Client: The target is asparagine synthetase from Gammaproteobacteria, possibly just one domain of it: MSRVHYFLIPFLIQLAACQTLGEHTRAESLENILRSYEASIRWTSGQQAYNFLPPDHKDKEYKPVSKNIRVTHYEVVQGPTMLGEDKAIQTAVIQYVLQDSQILKEIIDKQEWRYDEEGEVWHLYSPVPTFN

The starting minibinder is: DNIIKQMIRLLKMLKRKVRSSPASGNDKDKRQRIERSIERILRRLESQAKSPDSNPQLPQLFQEFLQFFDENEEFVDDEIYDEFREFVKKIRT

Here is the predicted structure of the unmutated complex.
């Protein structure tokens, strides 16, 4: 093998990293936000999920979360799928229990996320699910 | 009370659980990595508690805290979970 192959390999790796940096950063931000959202649903019964709404939506859509609810499962069943550069959709199945009756319930949460260029952050543009 | 103090309490409970769990081989290494991660988050929370306005990172730290519990749910026993639910009742929205 010639010594030229060793030089080209590092150069090609460096070039590929530069070309995908912008896409990687936004997609990585989405992945992180989606993990945070799942945790907010599972560990606060959605109470902290309202923080993912755009600022002008939070007070309009807030609903107190019942202490009678325990979220037991969160599973992404479709997506996330990017729609252009600034929108993403996914579908999650959420299971929860009414603690006073031990009744298991399930909802399908169809989520829409939009990227705020100014804030460099993804916001939730679909409703926070209610658990009743 | 202070959200940061309660987050610290929950992480210390989780750390104690991780340290007391039986382990061998690869489980020991995983446990040590989890303990180091807990200690790193604790130091950031303690720093935020001492200087809350100089470098406000609490919203990001809170998201990382929730993700960390979600990722390590196998160590969250009933005692830790009950304490977590009491914490959630106290946090403002």
């Amino acid at each position: 093998m010639s010594r030229v192959h060793y030089f080209l390999i590092p150069f090609l790796i460096q070039l590929a990293a530069c070309q995908t940096l912008g896409e990687h950063t936004r997609a990585e931000s989405l992945e992180n936000i989606l993990r945070s959202y799942e945790a907010s649903i599972r560990w606060t019964s959605g109470q902290q999920a309202y923080n993912f709404l755009p600022p002008d939506h939070k007070d309009k859509e807030y609903k107190p979360v019942s202490k009678n609810i325990r979220v037991t499962h969160y599973e992404v069943v479709q997506g996330p799928t990017m729609l252009g550069e600034d929108k993403a959709i996914q579908t999650a199945v959420i299971q929860y229990v009414l603690q006073d009756s031990q009744i298991l319930k399930e909802i399908i949460d169809k989520q829409e996320w939009r990227y705020d260029e100014e804030g460099e952050v993804w916001h939730l543009y679909s409703p926070v699910p209610t658990f009743n | 009370d202070n959200i940061i103090k309660q987050m610290i309490r929950l992480l210390k409970m989780l750390k104690r659980k991780v340290r007391s769990s039986p382990a061998s081989g690869n489980d020991k290494d995983k446990r040590q990595r989890i303990e180091r991660s807990i200690e790193r988050i604790l130091r950031r929370l303690e720093s935020q508690a001492k200087s809350p306005d100089s470098n406000p990172q609490l919203p990001q730290l809170f998201q990382e805290f929730l993700q960390f519990f979600d990722e390590n749910e196998e160590f969250v026993d009933d005692e830790i979970y009950d304490e977590f639910r009491e914490f959630v009742k106290k946090i403002r929205t």

Consultant: The structures are modeled, so every binding effect is a prediction, not a measurement.

Client: The first round changes the binder's Q to R at position 63, E to Y at 73 and F to Y at 84. Does that hurt or help predicted binding?

Consultant: It hurts badly, by prediction. Originally, Q63 rests on the target's S36, F84 lies against its W43, and E73 touches W43 while forming a salt bridge with its R42. The variant has no reliable pose, so no single change can be blamed. The starting design remains the running best.

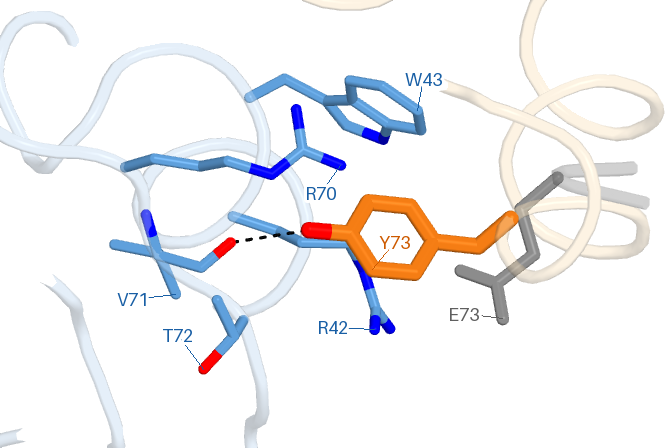
E to Y at binder position 73 near the target's R42 and W43, with the old side chain gray, the new one orange and target residues blue. In every panel, a dashed line is a polar contact in that particular model; the text goes by what most predictions agree on, which may be fewer bonds.

Client: Compared with the running best, does Q to V at position 67 improve predicted binding?

Consultant: Yes, predicted binding improves greatly. In the binder's third helix, Q67 hydrogen bonds to the target's N32 and S36. V67 gives up those bonds but still sits against the target's R35 and S36. A compact nonpolar group may fit this helical surface better than a flexible amide that must shed water. V67 carries forward.

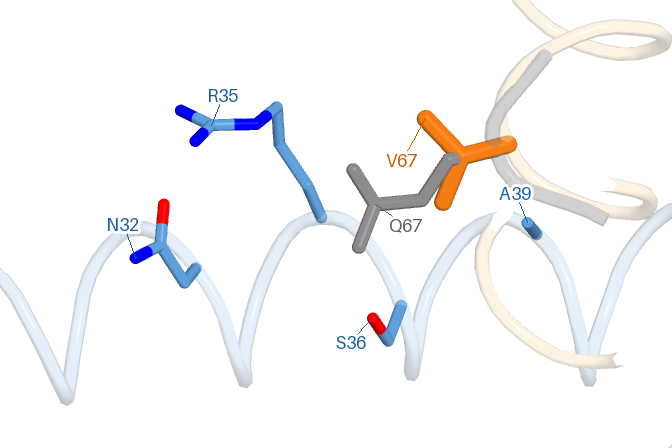
Q to V at binder position 67, beside the target's N32, R35, S36 and A39.

Client: Is L to Q at position 66 worth synthesizing if my goal is tighter predicted binding?

Consultant: No, it is predicted to bind far worse. L66, also in the third helix, nestles against the target's T44, whereas Q66 only grazes T44 and its neighbors. The binder's E71 gains a salt bridge to the target's R35, but that apparently cannot replace snug hydrophobic packing. L66 stays.

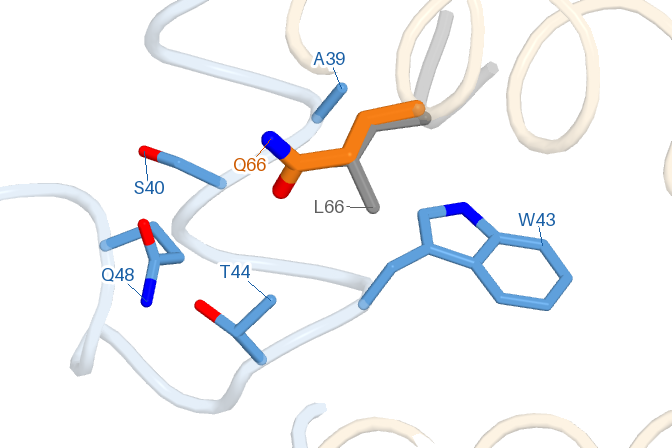
L to Q at binder position 66, near the target's A39, S40, W43, T44 and Q48.

Client: Does D to N at position 70 hurt or help?

Consultant: It helps, in the prediction. D70 forms a salt bridge with the target's R42 but lies near its negative E38. Neutral N70 hydrogen bonds to both, while keeping the hydrogen bond to the target's W43 and the packing against A39 and W43. The binder's E71 also pairs with the target's R35. Trading repulsion for a hydrogen bond plausibly outweighs the lost charge pair. N70 joins the running best.

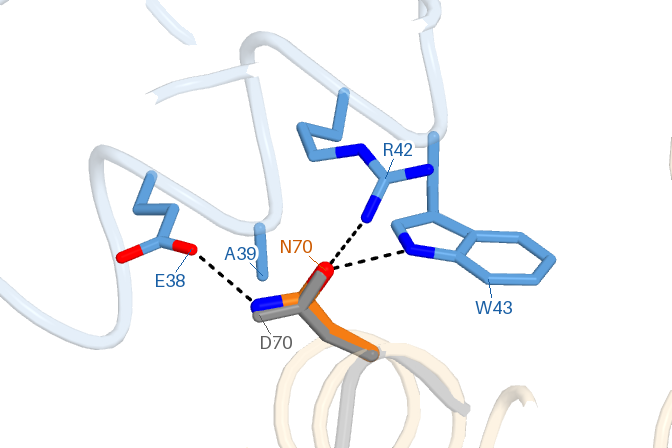
D to N at binder position 70, among the target's E38, A39, R42 and W43.

Client: Against the running best, does E to D at position 73 improve modeled binding?

Consultant: No, predicted binding is on a par. Both acids pair with the target's R42 and lean on its W43, so the shorter one seems to reach well enough. E73 stays.

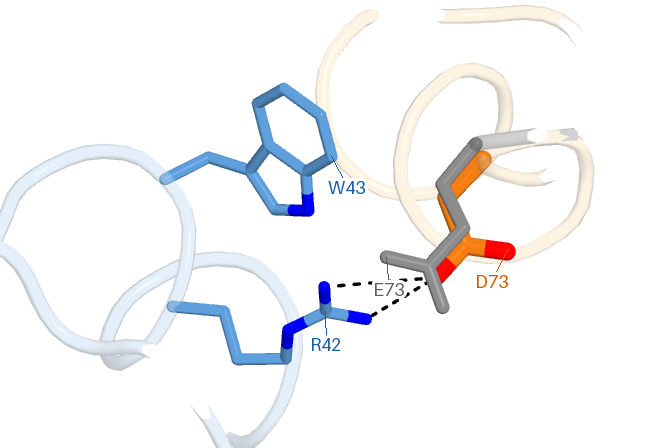
E to D at binder position 73, beside the target's R42 and W43.

Client: Is a variant with Q to L at position 63, D to E at 78 and F to L at 84 worth making?

Consultant: Yes, likely worth it, as predicted binding improves. Position 63 swaps a hydrogen bond to the target's S40 for hydrophobic contact with its F52. In the binder's fourth helix, E78 forms a salt bridge with the target's R70, where D78 has no lasting contact, and L84 covers the target's W43 as F84 does. Meanwhile, the binder's F69 loses contact with W43, and its N70 loses the bond to the target's R42. The credit cannot be divided, and all three changes carry forward.

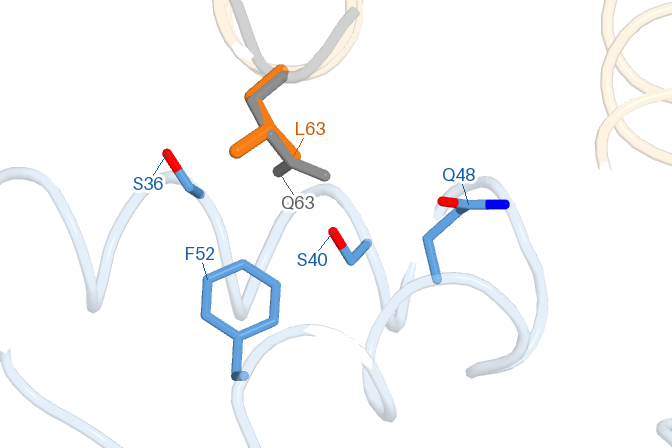
Q to L at binder position 63, near the target's S36, S40, Q48 and F52.

Client: Do D to Q at position 82, I to V at 91 and R to N at 92 hurt or help?

Consultant: Neither, by prediction. Position 82 makes no stable target contact either way. In the binder's tail, I91 has a backbone hydrogen bond to the target's Q47, while V91 merely brushes Q48. N92 rests on Q47 and hydrogen bonds to Q48, where R92 hardly engages the target. Gains and losses may cancel, and none of these changes is kept.

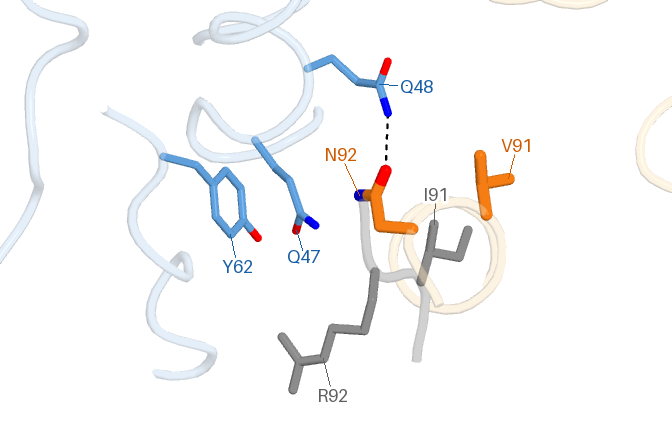
R to N at binder position 92 and I to V at 91, near the target's Q47, Q48 and Y62.

Client: Do N to G at position 70, E to D at 78 and K to R at 89 improve on the running best?

Consultant: No, predicted binding declines. G70 loses the hydrogen bonds to the target's E38 and W43 and most of the packing. D78 keeps the salt bridge to the target's R70, so either acid can reach it. R89 touches the target's K67 as K89 does, but brings positive charges close together. The binder's E71 also loses its salt bridge. Glycine is a plausible culprit, since it also destabilizes helices, but its effect is not isolated. The running best stands.

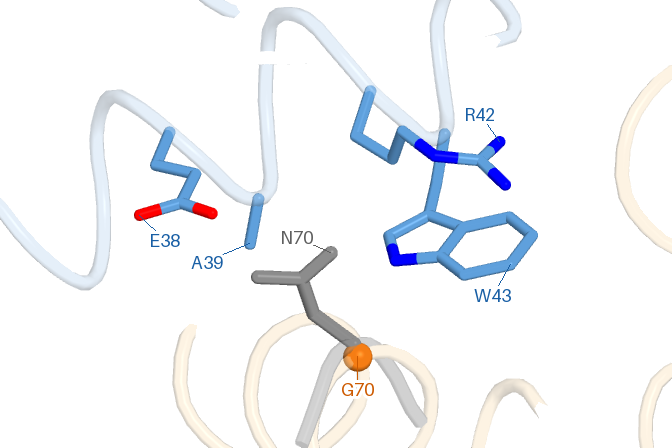
N to G at binder position 70, beside the target's E38, A39, R42 and W43.

Client: Is I to V at position 4 worth synthesizing?

Consultant: Probably not; predicted binding looks unchanged. This position is in the binder's first helix, and neither side chain engages the target. I4 stays.

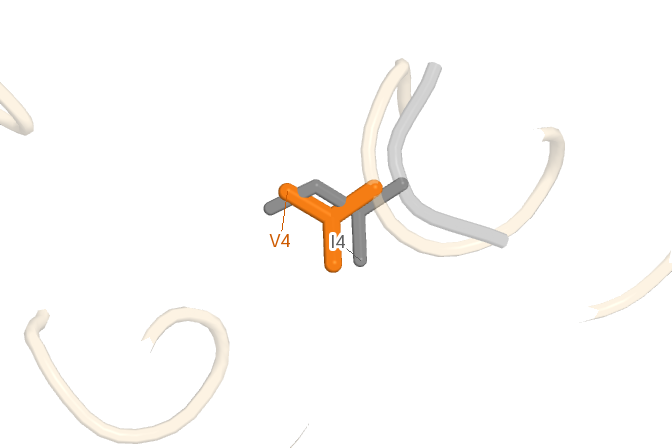
I to V at binder position 4, with no target residue close enough to draw.

Client: Does E to D at position 71 hurt or help?

Consultant: Neither, in the prediction. Both side chains form a salt bridge from the third helix to the target's R35, suggesting that length matters little here. The binder's V88 and T93 pick up contacts with the target's Q47, without evident benefit. E71 stays.

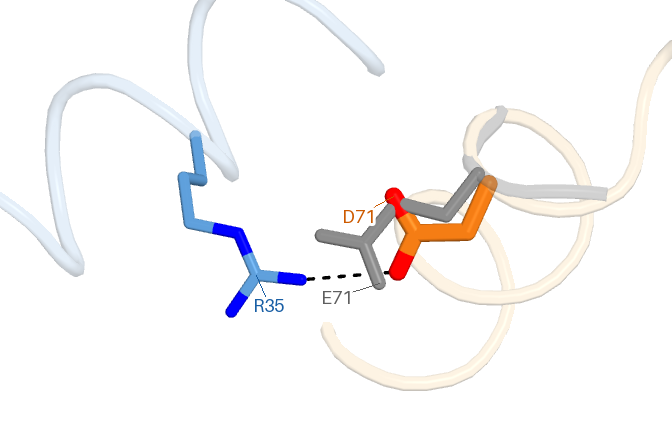
E to D at binder position 71, beside the target's R35.

Client: Does P to N at position 59 improve on the running best?

Consultant: No, modeled binding is about level. Neither residue holds a target contact from this spot in the third helix. The binder's L63 slips off the target's F52, hinting that this contact is dispensable. P59 stays.

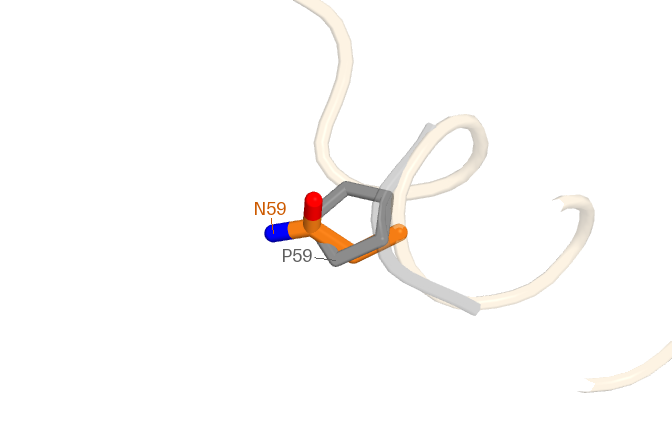
P to N at binder position 59, with no target residue close enough to draw.

Client: Is E to G at position 78 worth making?

Consultant: No, it is expected to bind worse. Glycine removes the salt bridge to the target's R70, and the binder shifts its pose. Either the missing charge or a looser fourth helix could be responsible. E78 stays.

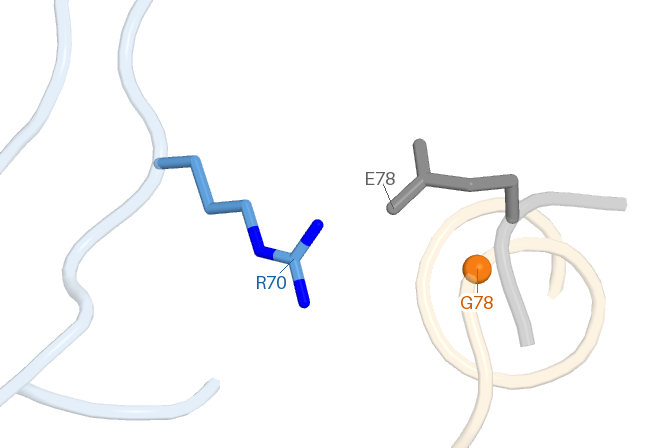
E to G at binder position 78, near the target's R70.

Client: Does T to I at position 93 hurt or help?

Consultant: Neither, by prediction. At the binder's very end, T93 skims the target's Q47, while I93 makes a backbone hydrogen bond to its N51. The binder's I91 gains a backbone bond to the target's Q48, but its K89 comes near the like charge of the target's K67. The tail seems to rearrange without net gain, so T93 stays.

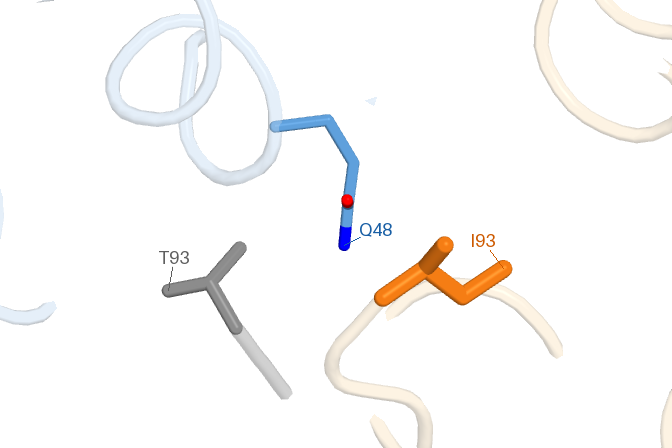
T to I at binder position 93 near the target's Q48, with the old binder laid onto the new pose.

Client: Do N to I at position 70, E to Q at 73 and R to D at 92 improve on the running best?

Consultant: No, predicted binding declines sharply. No dependable pose emerges, so the explanation rests on chemistry. Isoleucine cannot supply N70's hydrogen bonds to the target's E38 and W43, and glutamine lacks the charge for E73's salt bridge to its R42. D92 reverses a charge that hardly meets the target. Their separate effects are unknown, and none is kept.

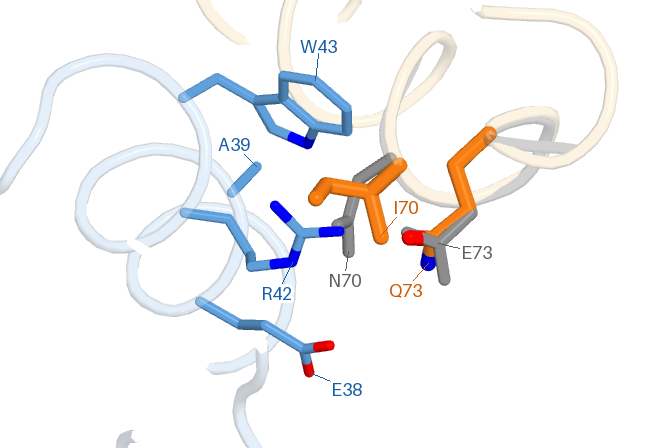
N to I at binder position 70 and E to Q at 73 near the target's E38, A39, R42 and W43, with the variant laid onto the earlier design's pose.

Client: Is E to A at position 78 worth synthesizing?

Consultant: No, it is predicted to bind worse. A78 loses the salt bridge to the target's R70 and makes no replacement contact. Alanine suits helices, so the missing acid is the likelier explanation for both this result and the glycine one. E78 stays.

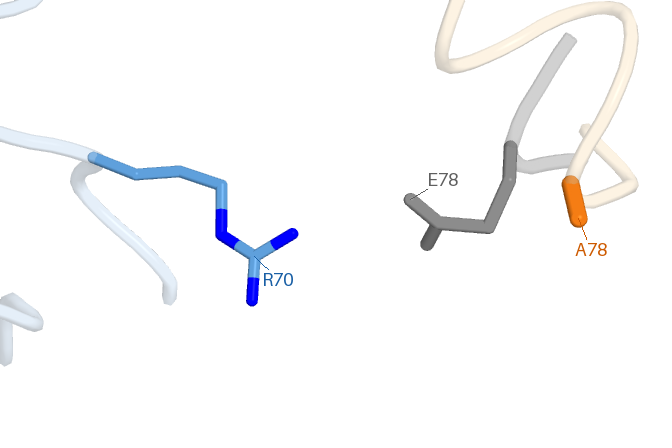
E to A at binder position 78, near the target's R70.

Client: Does V to G at position 88 hurt or help?

Consultant: It hurts greatly, by prediction. V88 presses against the target's T44 from the fourth helix, while G88 offers only a backbone hydrogen bond to its Q48. The binder's Y81, R92 and T93 gain contacts, but these apparently cannot offset the lost packing and perhaps a weakened helix. V88 stays.

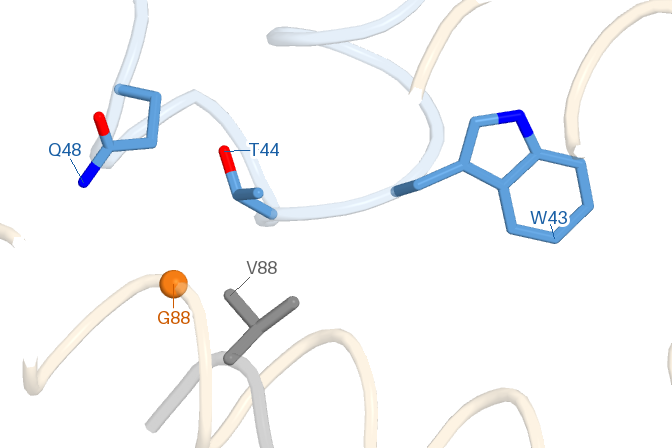
V to G at binder position 88, near the target's W43, T44 and Q48.

Client: Which design is best overall?

Consultant: The one from round six, carrying L63, V67, N70, E78 and L84. It has a confidently modeled interface and is predicted to bind far better than the start: DNIIKQMIRLLKMLKRKVRSSPASGNDKDKRQRIERSIERILRRLESQAKSPDSNPQLPQLFLEFLVFFNENEEFVDEEIYDELREFVKKIRT

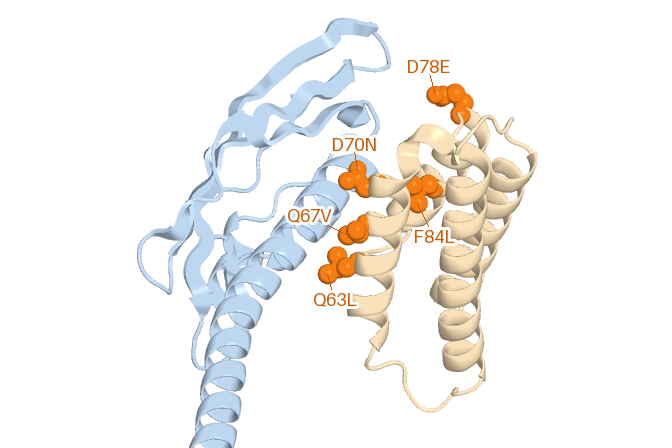
The final complex, with the target pale blue, the binder pale orange and side chains that differ from the start as orange spheres.

Client: What does this target want from a binder?

Consultant: The predictions favor nonpolar packing from the binder's third and fourth helices, with L66 and V88 against the target's T44 and compact V67 against its R35 and S36. The binder's V76, Y81 and L84 surround the target's W43, though their individual contributions are untested. At binder position 70, a neutral amide that hydrogen bonds to the target's E38 and W43 is favored over an acid.

Around that core, binder acids meet target arginines: 71 with R35, 73 with R42 and 78 with R70. Either acid serves at 71 and 73, and the pairing at 78 has the clearest support. The changes tried at 4, 59, 82 and the tail offer no predicted gain.

The predictions argue against glutamine at 66, glycine at 88 and removing the acid at 78. Glycine or isoleucine at 70 and uncharged residues at 73 are also suspect, though they appear only alongside other changes.